# Side-chain substitutions in a minibinder against SycN

The target is the chaperone protein SycN from Yersinia enterocolitica serotype O:8 / biotype 1B.

Target sequence: MSWIEPIISHFCQDLGVPTSSPLSPLIQLEMAQSGTLQLEQHGATLTLWLARSLAWHRCEDAMVKALTLTAAQKSGTLPLRAGWLGESQLVLFVSLDERSLTLPLLHQAFEQLLRLQQEVLAP

Starting binder sequence: NALEEILEQLREAIEAADEELKSGEIPSPSLIYLNSIGAVYILLVKAGLVSEESVQKDINLLKSVYRQLNPDGKDDEFLKDFDFNN

A model of the two together, with the target as the first chain:
């Protein structure tokens, strides 16, 4: 059982998703417009995975754009990364050290992932 | 270039996992991340952005790490996706 579980539970509640104790090491939240958010506890790290399925014709351009945008990360932003799952899922993610995790940081991470997804998918 | 930097980051994660497994430690990359790295390689090769040969060593190491972390691999779809032959 991790000391960050109350933070995670509060975050999920802020998103309208009730949780029960003990929390799963992998929590999945479905969203209507932005896809699936997964919260993964692994080692001393909490990783947020934002995954969204794309039409086949968008996959190559989206992956290249996502990798380019995340390779050029600026000082003062969280270190967001881009990946892929399966044949058609763009995944954007960030790993947070649980020793410095706060509820505001978790919301900031989620908001930055959403903005990056919008930027990757913008025409 | 940015693609080469990205490939180096992926290689570094795989190599870290390999070294951590050899030391008996919990690998810092999770299975989810290792799956994502594999999917990125597959997409890049199929898109013609890298050659299979140029990343084959890295793919082989990833498979080895993945098998150690998931030794029951009889229905492992992850490993099937690395077959670039047609």
């Amino acid at each position: 059982m991790s000391w960050i579980e109350p933070i995670i539970s509060h975050f999920c509640q802020d998103l309208g998703v009730p949780t029960s104790s003990p929390l799963s090491p992998l929590i999945q939240l479905e969203m209507a417009q932005s896809g699936t958010l997964q919260l993964e506890q692994h080692g001393a790290t909490l990783t947020l995975w934002l995954a969204r399925s794309l039409a086949w014709h968008r996959c190559e351009d989206a992956m290249v754009k996502a990798l380019t945008l995340t390779a050029a990360q600026k000082s003062g932003t969280l270190p967001l990364r881009a990946g892929w799952l399966g044949e058609s899922q763009l995944v954007l993610f960030v790993s947070l050290d649980e020793r410095s995790l706060t509820l505001p940081l978790l919301h900031q991470a989620f908001e930055q992932l959403l903005r990056l997804q919008q930027e990757v998918l913008a025409p | 270039n940015a693609l080469e930097e990205i490939l180096e980051q992926l290689r570094e994660a795989i190599e870290a996992a390999d070294e951590e497994l050899k030391s008996g430690e919990i690998p810092s990359p999770s299975l989810i991340y290792l799956n994502s790295i594999g999917a990125v390689y597959i997409l890049l090769v199929k898109a013609g952005l890298v050659s299979e040969e140029s990343v084959q060593k890295d793919i082989n190491l990833l498979k080895s790490v993945y098998r150690q972390l998931n030794p029951d691999g009889k229905d492992d779809e992850f490993l099937k996706d690395f077959d670039f032959n047609n």

All structures and effects on binding are a computational model's estimates, and none is measured.

Round 1. Against the target, the I26N/P27R/P29Q/Y33E variant is predicted to perform far worse than the start, which remains the working design. Originally, binder Pro27 makes a backbone hydrogen bond to target His42, while binder Tyr33 rests on target Trp49 and Phe93 and hydrogen-bonds to Arg81. The variant cannot be placed reliably, so loss of the aromatic ring is only one possible cause.

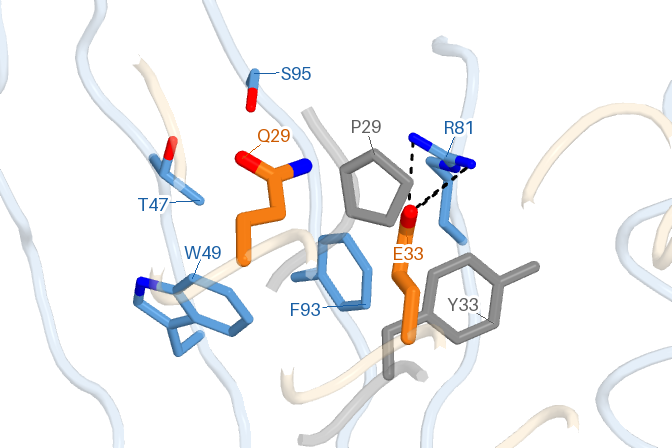
Y33E and P29Q near target Trp49, Arg81 and Phe93, with the old binder laid onto the new pose, old side chains gray, new ones orange and target residues blue. In every panel, a dashed line is a polar contact in that particular model; only those that persist from model to model count as bonds in the text.

Round 2. If Q9E/I32R/A47S goes ahead, the working design is expected to be roughly matched, so it stays. Binder Glu9 gains a salt bridge to target Arg81, and binder Arg32 trades packing against target Leu26 for a hydrogen bond to Gln38. The new polar bonds may only repay the cost of shedding water.

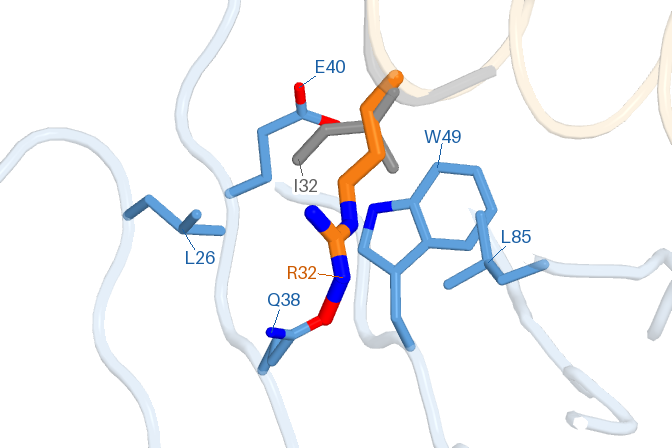
I32R among target Leu26, Gln38, Glu40 and Trp49.

Round 3. The short version for S28L/I32Q/V40W/L43F: far worse predicted binding. In the working design, Val40 lies against target Gly83 and Trp84, and binder Leu43 against target Met63 and Trp84. No dependable arrangement emerges for the variant. Tryptophan may be too large for the valine's place, though no substitution is tested alone.

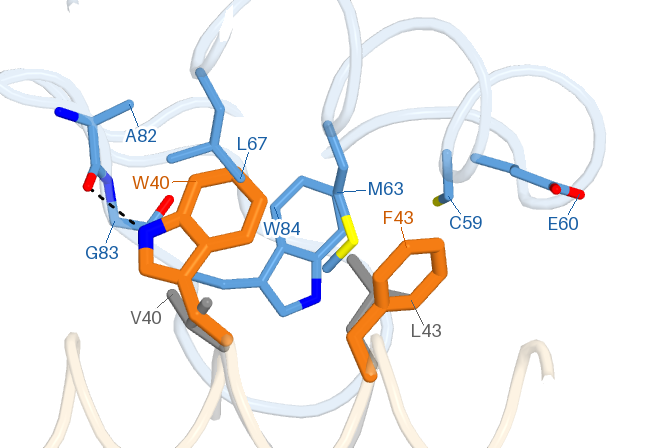
V40W and L43F near target Met63, Leu67, Gly83 and Trp84.

Round 4. Variant L3I/I32R/A39G/D81Q behaves in the model as a slightly improved binder and becomes the working design. Binder Arg32 again bonds to target Gln38, while Gly39 gives up most of alanine's contact with target Trp84 and Leu85. Binder Ser36 now meets target Trp49 and pairs backbone to backbone with Trp84, perhaps because the trimmed helix seats differently. Binder positions 3 and 81 make no lasting contact.

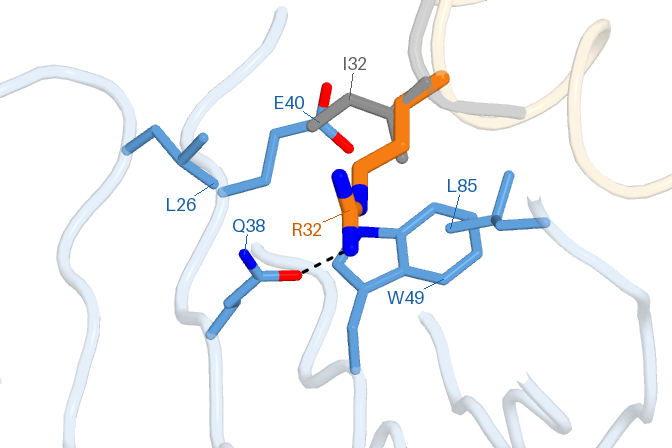
I32R beside target Gln38, Glu40, Trp49 and Leu85.

Round 5. According to the prediction, Y33E/S36N/G39F/A47R binds worse than the working design. Binder Glu33 forms a salt bridge with target Arg81, and binder Arg47 with target Glu60 and Asp61. The binder's larger Asn36 and Phe39 also add packing, but the pose shifts and its Val40 leaves target Gly83. Extra bulk along the second helix may displace it from the target's strands.

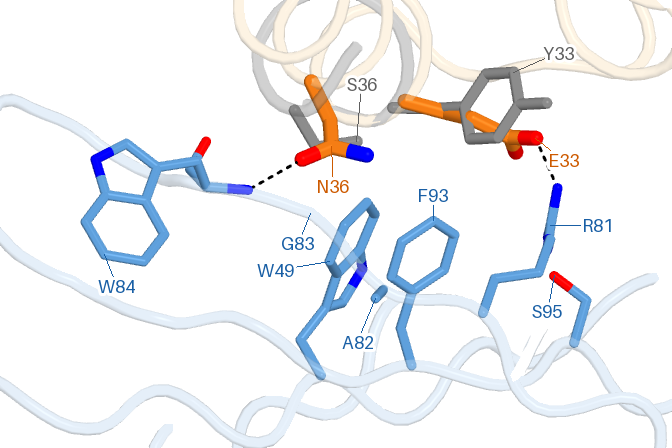
S36N and Y33E near target Trp49, Arg81, Trp84 and Phe93.

Round 6. The P29T variant is predicted to perform on par with the working design and is set aside. Binder Thr29 makes a backbone hydrogen bond to target His42, which proline only grazed, but binder Ser28 loses its own. The loop appears to exchange one bond for another.

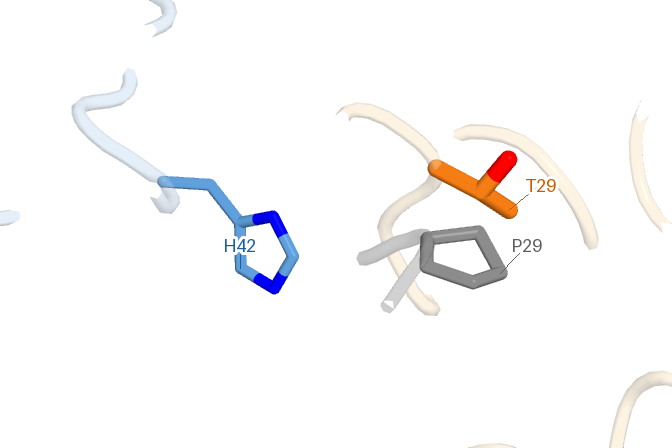
P29T beside target His42.

Round 7. If I6W/P29S/G39L goes ahead, the working design is expected to remain the better binder. Binder Trp6 keeps contact with target Leu67 and bonds to the backbone of Ala82, and binder Leu39 covers target Trp84 and Leu85. Meanwhile, binder Ser28 loses its bond to target His42. Bulk at position 39 is again a suspect, though not isolated.

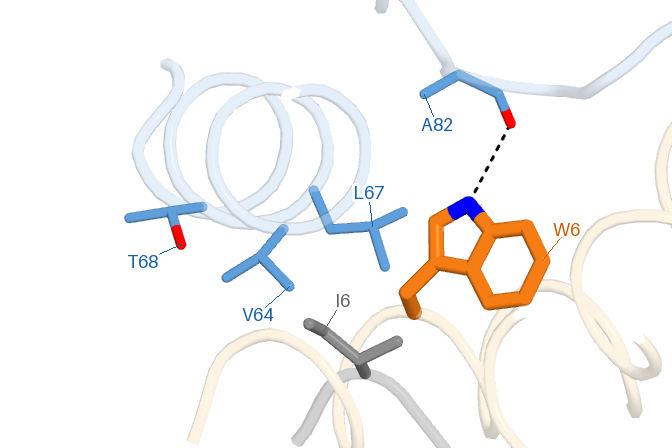
I6W near target Val64, Leu67, Thr68 and Ala82.

Round 8. The short version for R32L: likely no change in predicted binding, so Arg32 stays. Leucine gives up the hydrogen bond to target Gln38, keeps the packing against Glu40 and Trp49, and adds Leu85. This suggests that the hydrocarbon portion of binder residue 32 matters more than its charge.

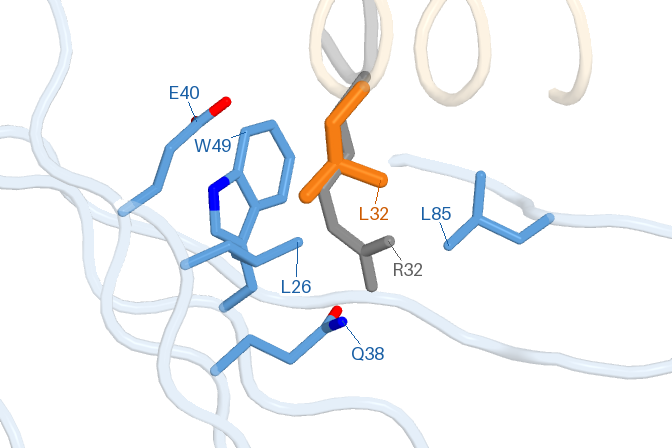
R32L among target Gln38, Glu40, Trp49 and Leu85.

Round 9. Variant P29I/S36A/N70V behaves as an improved binder in the model and is carried forward. Binder Ile29 and Pro27 both make backbone hydrogen bonds to target His42, replacing the one from binder Ser28. Binder Ala36 keeps its backbone pairing with target Trp84 and adds contact with Leu85, while binder Val70 has no persistent partner. A better anchored loop is one plausible explanation.

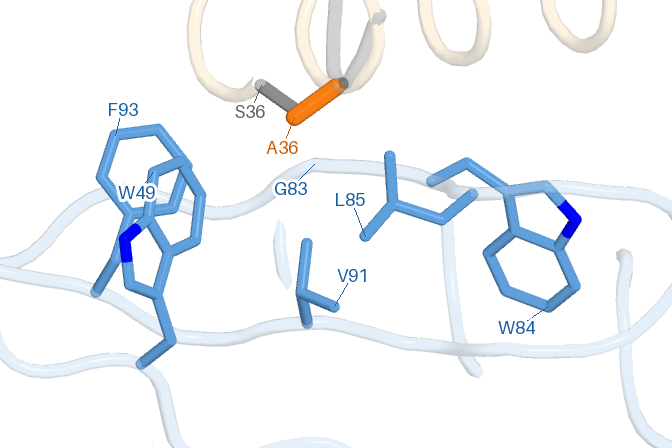
S36A near target Trp49, Trp84 and Leu85.

Round 10. According to the prediction, the A36S reversion binds much like the working design, which keeps alanine. Serine preserves the contacts with target Trp49, Trp84 and Leu85 and adds Gly83. Either small residue seems to fit, so the previous gain probably owes more to the other substitutions.

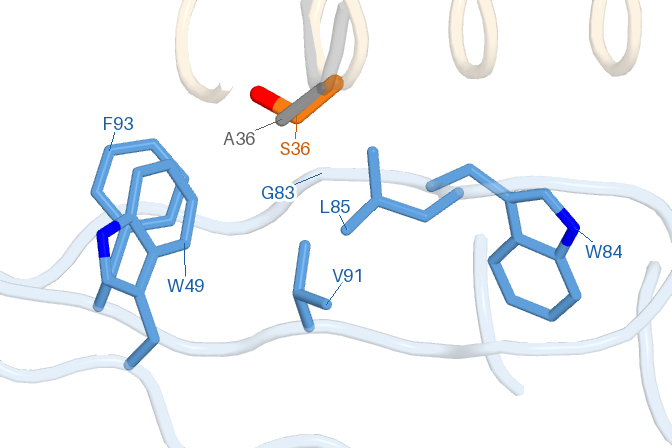
A36S near target Trp49, Gly83, Trp84 and Leu85.

Round 11. Against the target, I6D/Q9S/R32I is predicted to perform on par with the working design and is not kept. Binder Asp6 still lies against target Leu67 and Ala71 and bonds to Thr70, while binder Ser9 bonds to target Arg81. Binder Ile32 exchanges the bond to target Gln38 for contact with Leu26. Gains and losses may cancel.

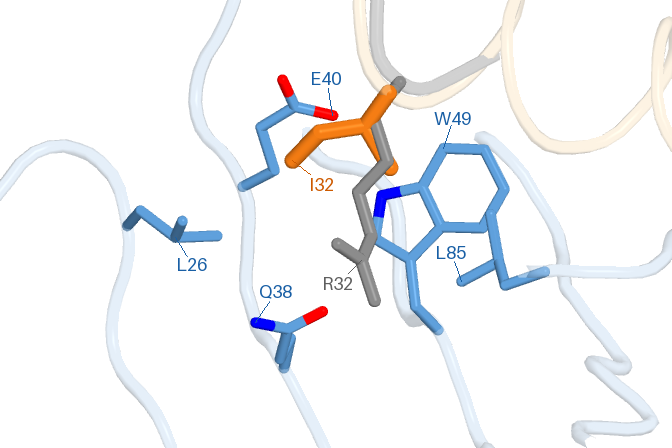
R32I among target Leu26, Gln38, Glu40 and Trp49.

Round 12. If Q9E/R32L/A36S/L43F goes ahead, the working design is expected to be about equalled, so it stands. Binder Glu9 pairs with target Arg81, and binder Phe43 reaches target Cys59 and Glu60 as well as Met63 and Trp84. However, binder Leu44 and Ala47 lose their contacts, so the ring may gain surface at its neighbours' expense.

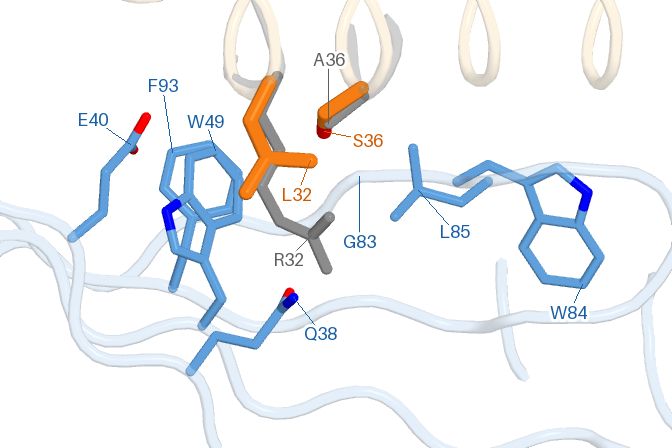
A36S and R32L near target Gln38, Glu40, Trp49 and Trp84.

Round 13. The short version for S30N/R32G/E52K: far worse predicted binding. Binder Asn30 retains serine's contacts, but Gly32 loses target Gln38 and Glu40 and scarcely reaches Trp49. Binder Ile29 also loses its bond to target His42, while binder Lys52 stays out of steady contact. Glycine plausibly removes packing and loosens the helix, although the other substitutions may contribute.

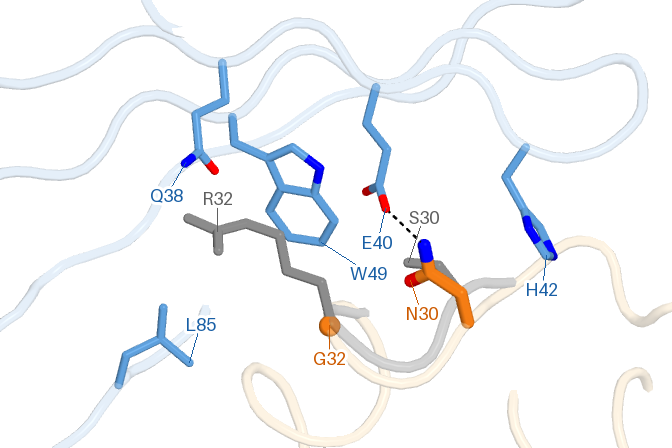
S30N and R32G near target Gln38, Glu40, His42 and Trp49.

Round 14. Variant I26S/A36I/L49W is modelled as a compromised binder. Binder Ile36 additionally touches target Gly83, Val91 and Phe93, and the binder's new Trp49 lies on target Glu60 and Val64. Yet binder Val40 loses target Met63 and Leu67, and binder Leu44 also parts from that leucine. Either larger side chain could be propping the helix away.

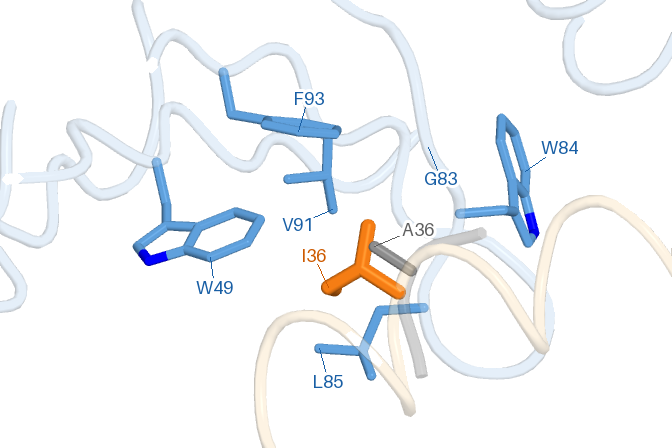
A36I among target Trp49, Gly83, Leu85, Val91 and Phe93.

Round 15. According to the prediction, I26P/S30N/R32I/A36S binds far worse than the working design. There is no trustworthy pose from which to read new contacts. Because Ile32 and Ser36 are tolerated in other variants, suspicion falls on the binder loop, where Ile26 brushes target His42 and binder Ser30 bonds to target Glu40.

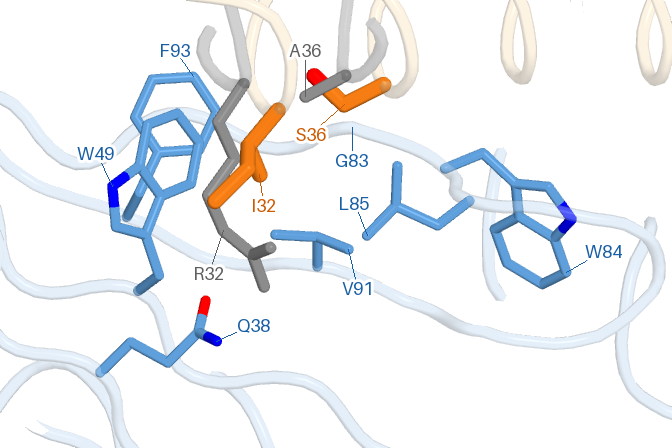
A36S and R32I near target Gln38, Trp49, Trp84 and Leu85.

Round 16. The I6K/S30E/L43V/A47T variant is predicted to perform far worse than the working design. Binder Lys6 and Val43 keep their predecessors' partners, and Thr47 adds target Trp56. Binder Glu30 abandons target Glu40 and His42 for the target's Thr47, and the loop's backbone bonds to His42 disappear. Repulsion between the two glutamates is a reasonable inference.

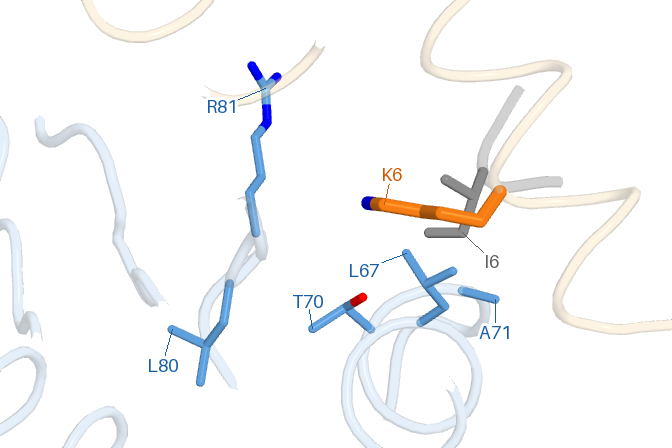
I6K near target Leu67, Thr70, Ala71 and Arg81.

Round 17. If I26S goes ahead, the working design is expected to be roughly matched, and isoleucine stays. Serine loses a marginal contact with target His42, with small rearrangements elsewhere. The setback in round 14 therefore probably comes from A36I, L49W or both.

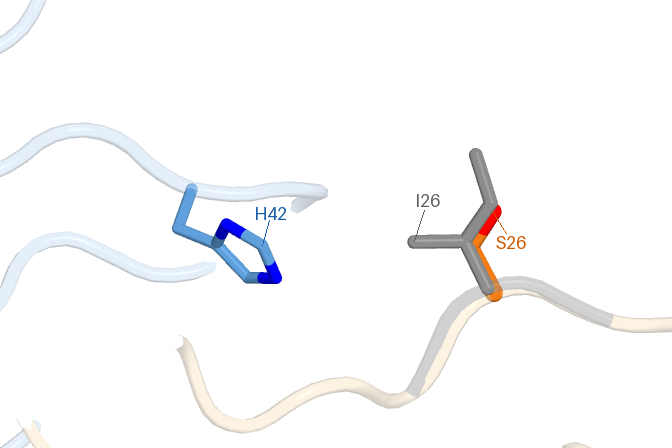
I26S near target His42.

Round 18. The short version for P27T/N35Y/L43F: likely no change in predicted binding, and nothing is adopted. Binder Phe43 again adds target Cys59 and Glu60, while binder Tyr35 only skims the surface. Binder Thr27 lacks proline's backbone bond to target His42, and binder Tyr33 slips off target Trp49, possibly offsetting the added packing.

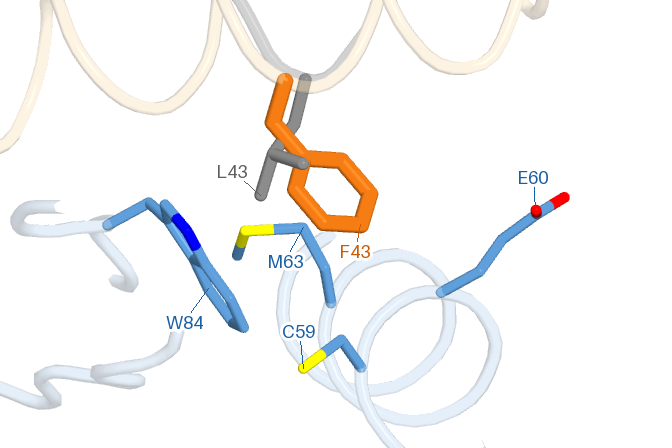
L43F among target Cys59, Glu60, Met63 and Trp84.

Round 19. Variant I6K behaves in the model as an improved binder and becomes the working design. Lysine keeps isoleucine's contacts with target Leu67 and Ala71 and adds Thr68, while binder Leu7 now meets target Leu67. No salt bridge appears, so the benefit may come from lysine's long hydrocarbon stem lying along the target helix. The loss in round 16 thus probably reflects the accompanying substitutions.

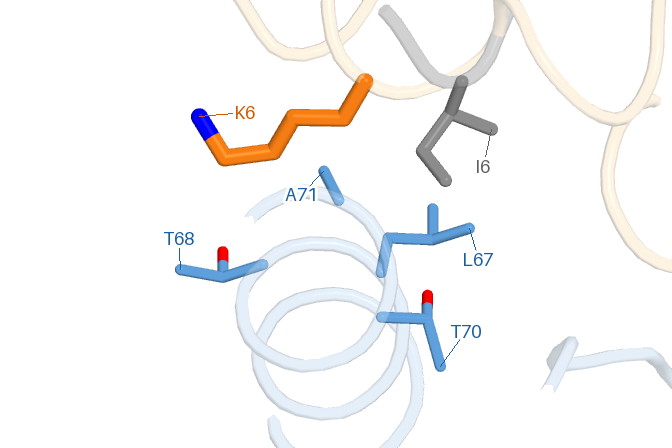
I6K beside target Leu67, Thr68, Thr70 and Ala71.

The best design carries L3I/I6K/P29I/I32R/S36A/A39G/N70V/D81Q. It is predicted to bind far better than the start, with a confidently modelled interface.

Final binder sequence: NAIEEKLEQLREAIEAADEELKSGEIPSISLRYLNAIGGVYILLVKAGLVSEESVQKDINLLKSVYRQLVPDGKDDEFLKQFDFNN

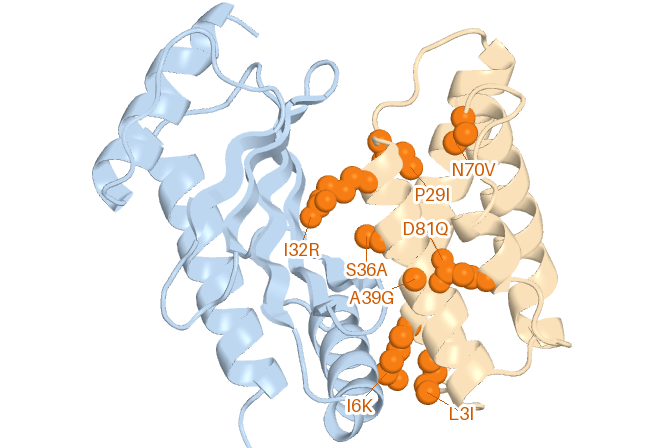
The final complex, with the target pale blue, the binder pale orange and side chains that differ from the start as orange spheres.

The predictions favor a binder whose second helix lies closely against the SycN strands. Binder position 32 suits arginine, leucine or isoleucine over target Glu40 and Trp49, and binder Tyr33 covers target Trp49 and Phe93. Small residues are favored near target Trp84: alanine or serine at binder position 36, and glycine or alanine at 39. Binder Val40, Leu43 and Leu44 supply hydrophobic contact around target Met63 and Leu67.

On either side, the predictions favor binder Lys6 along target Leu67, Thr68 and Ala71, and a binder loop that offers Ser30 to target Glu40 and backbone bonds to His42. They argue against replacing binder Ser30 or Tyr33, placing glycine at 32, or adding bulk at 36, 39 or 40, although each warning rests on combined substitutions. Extra salt bridges bring no evident predicted gain, and new contacts seem to help little when they displace existing ones.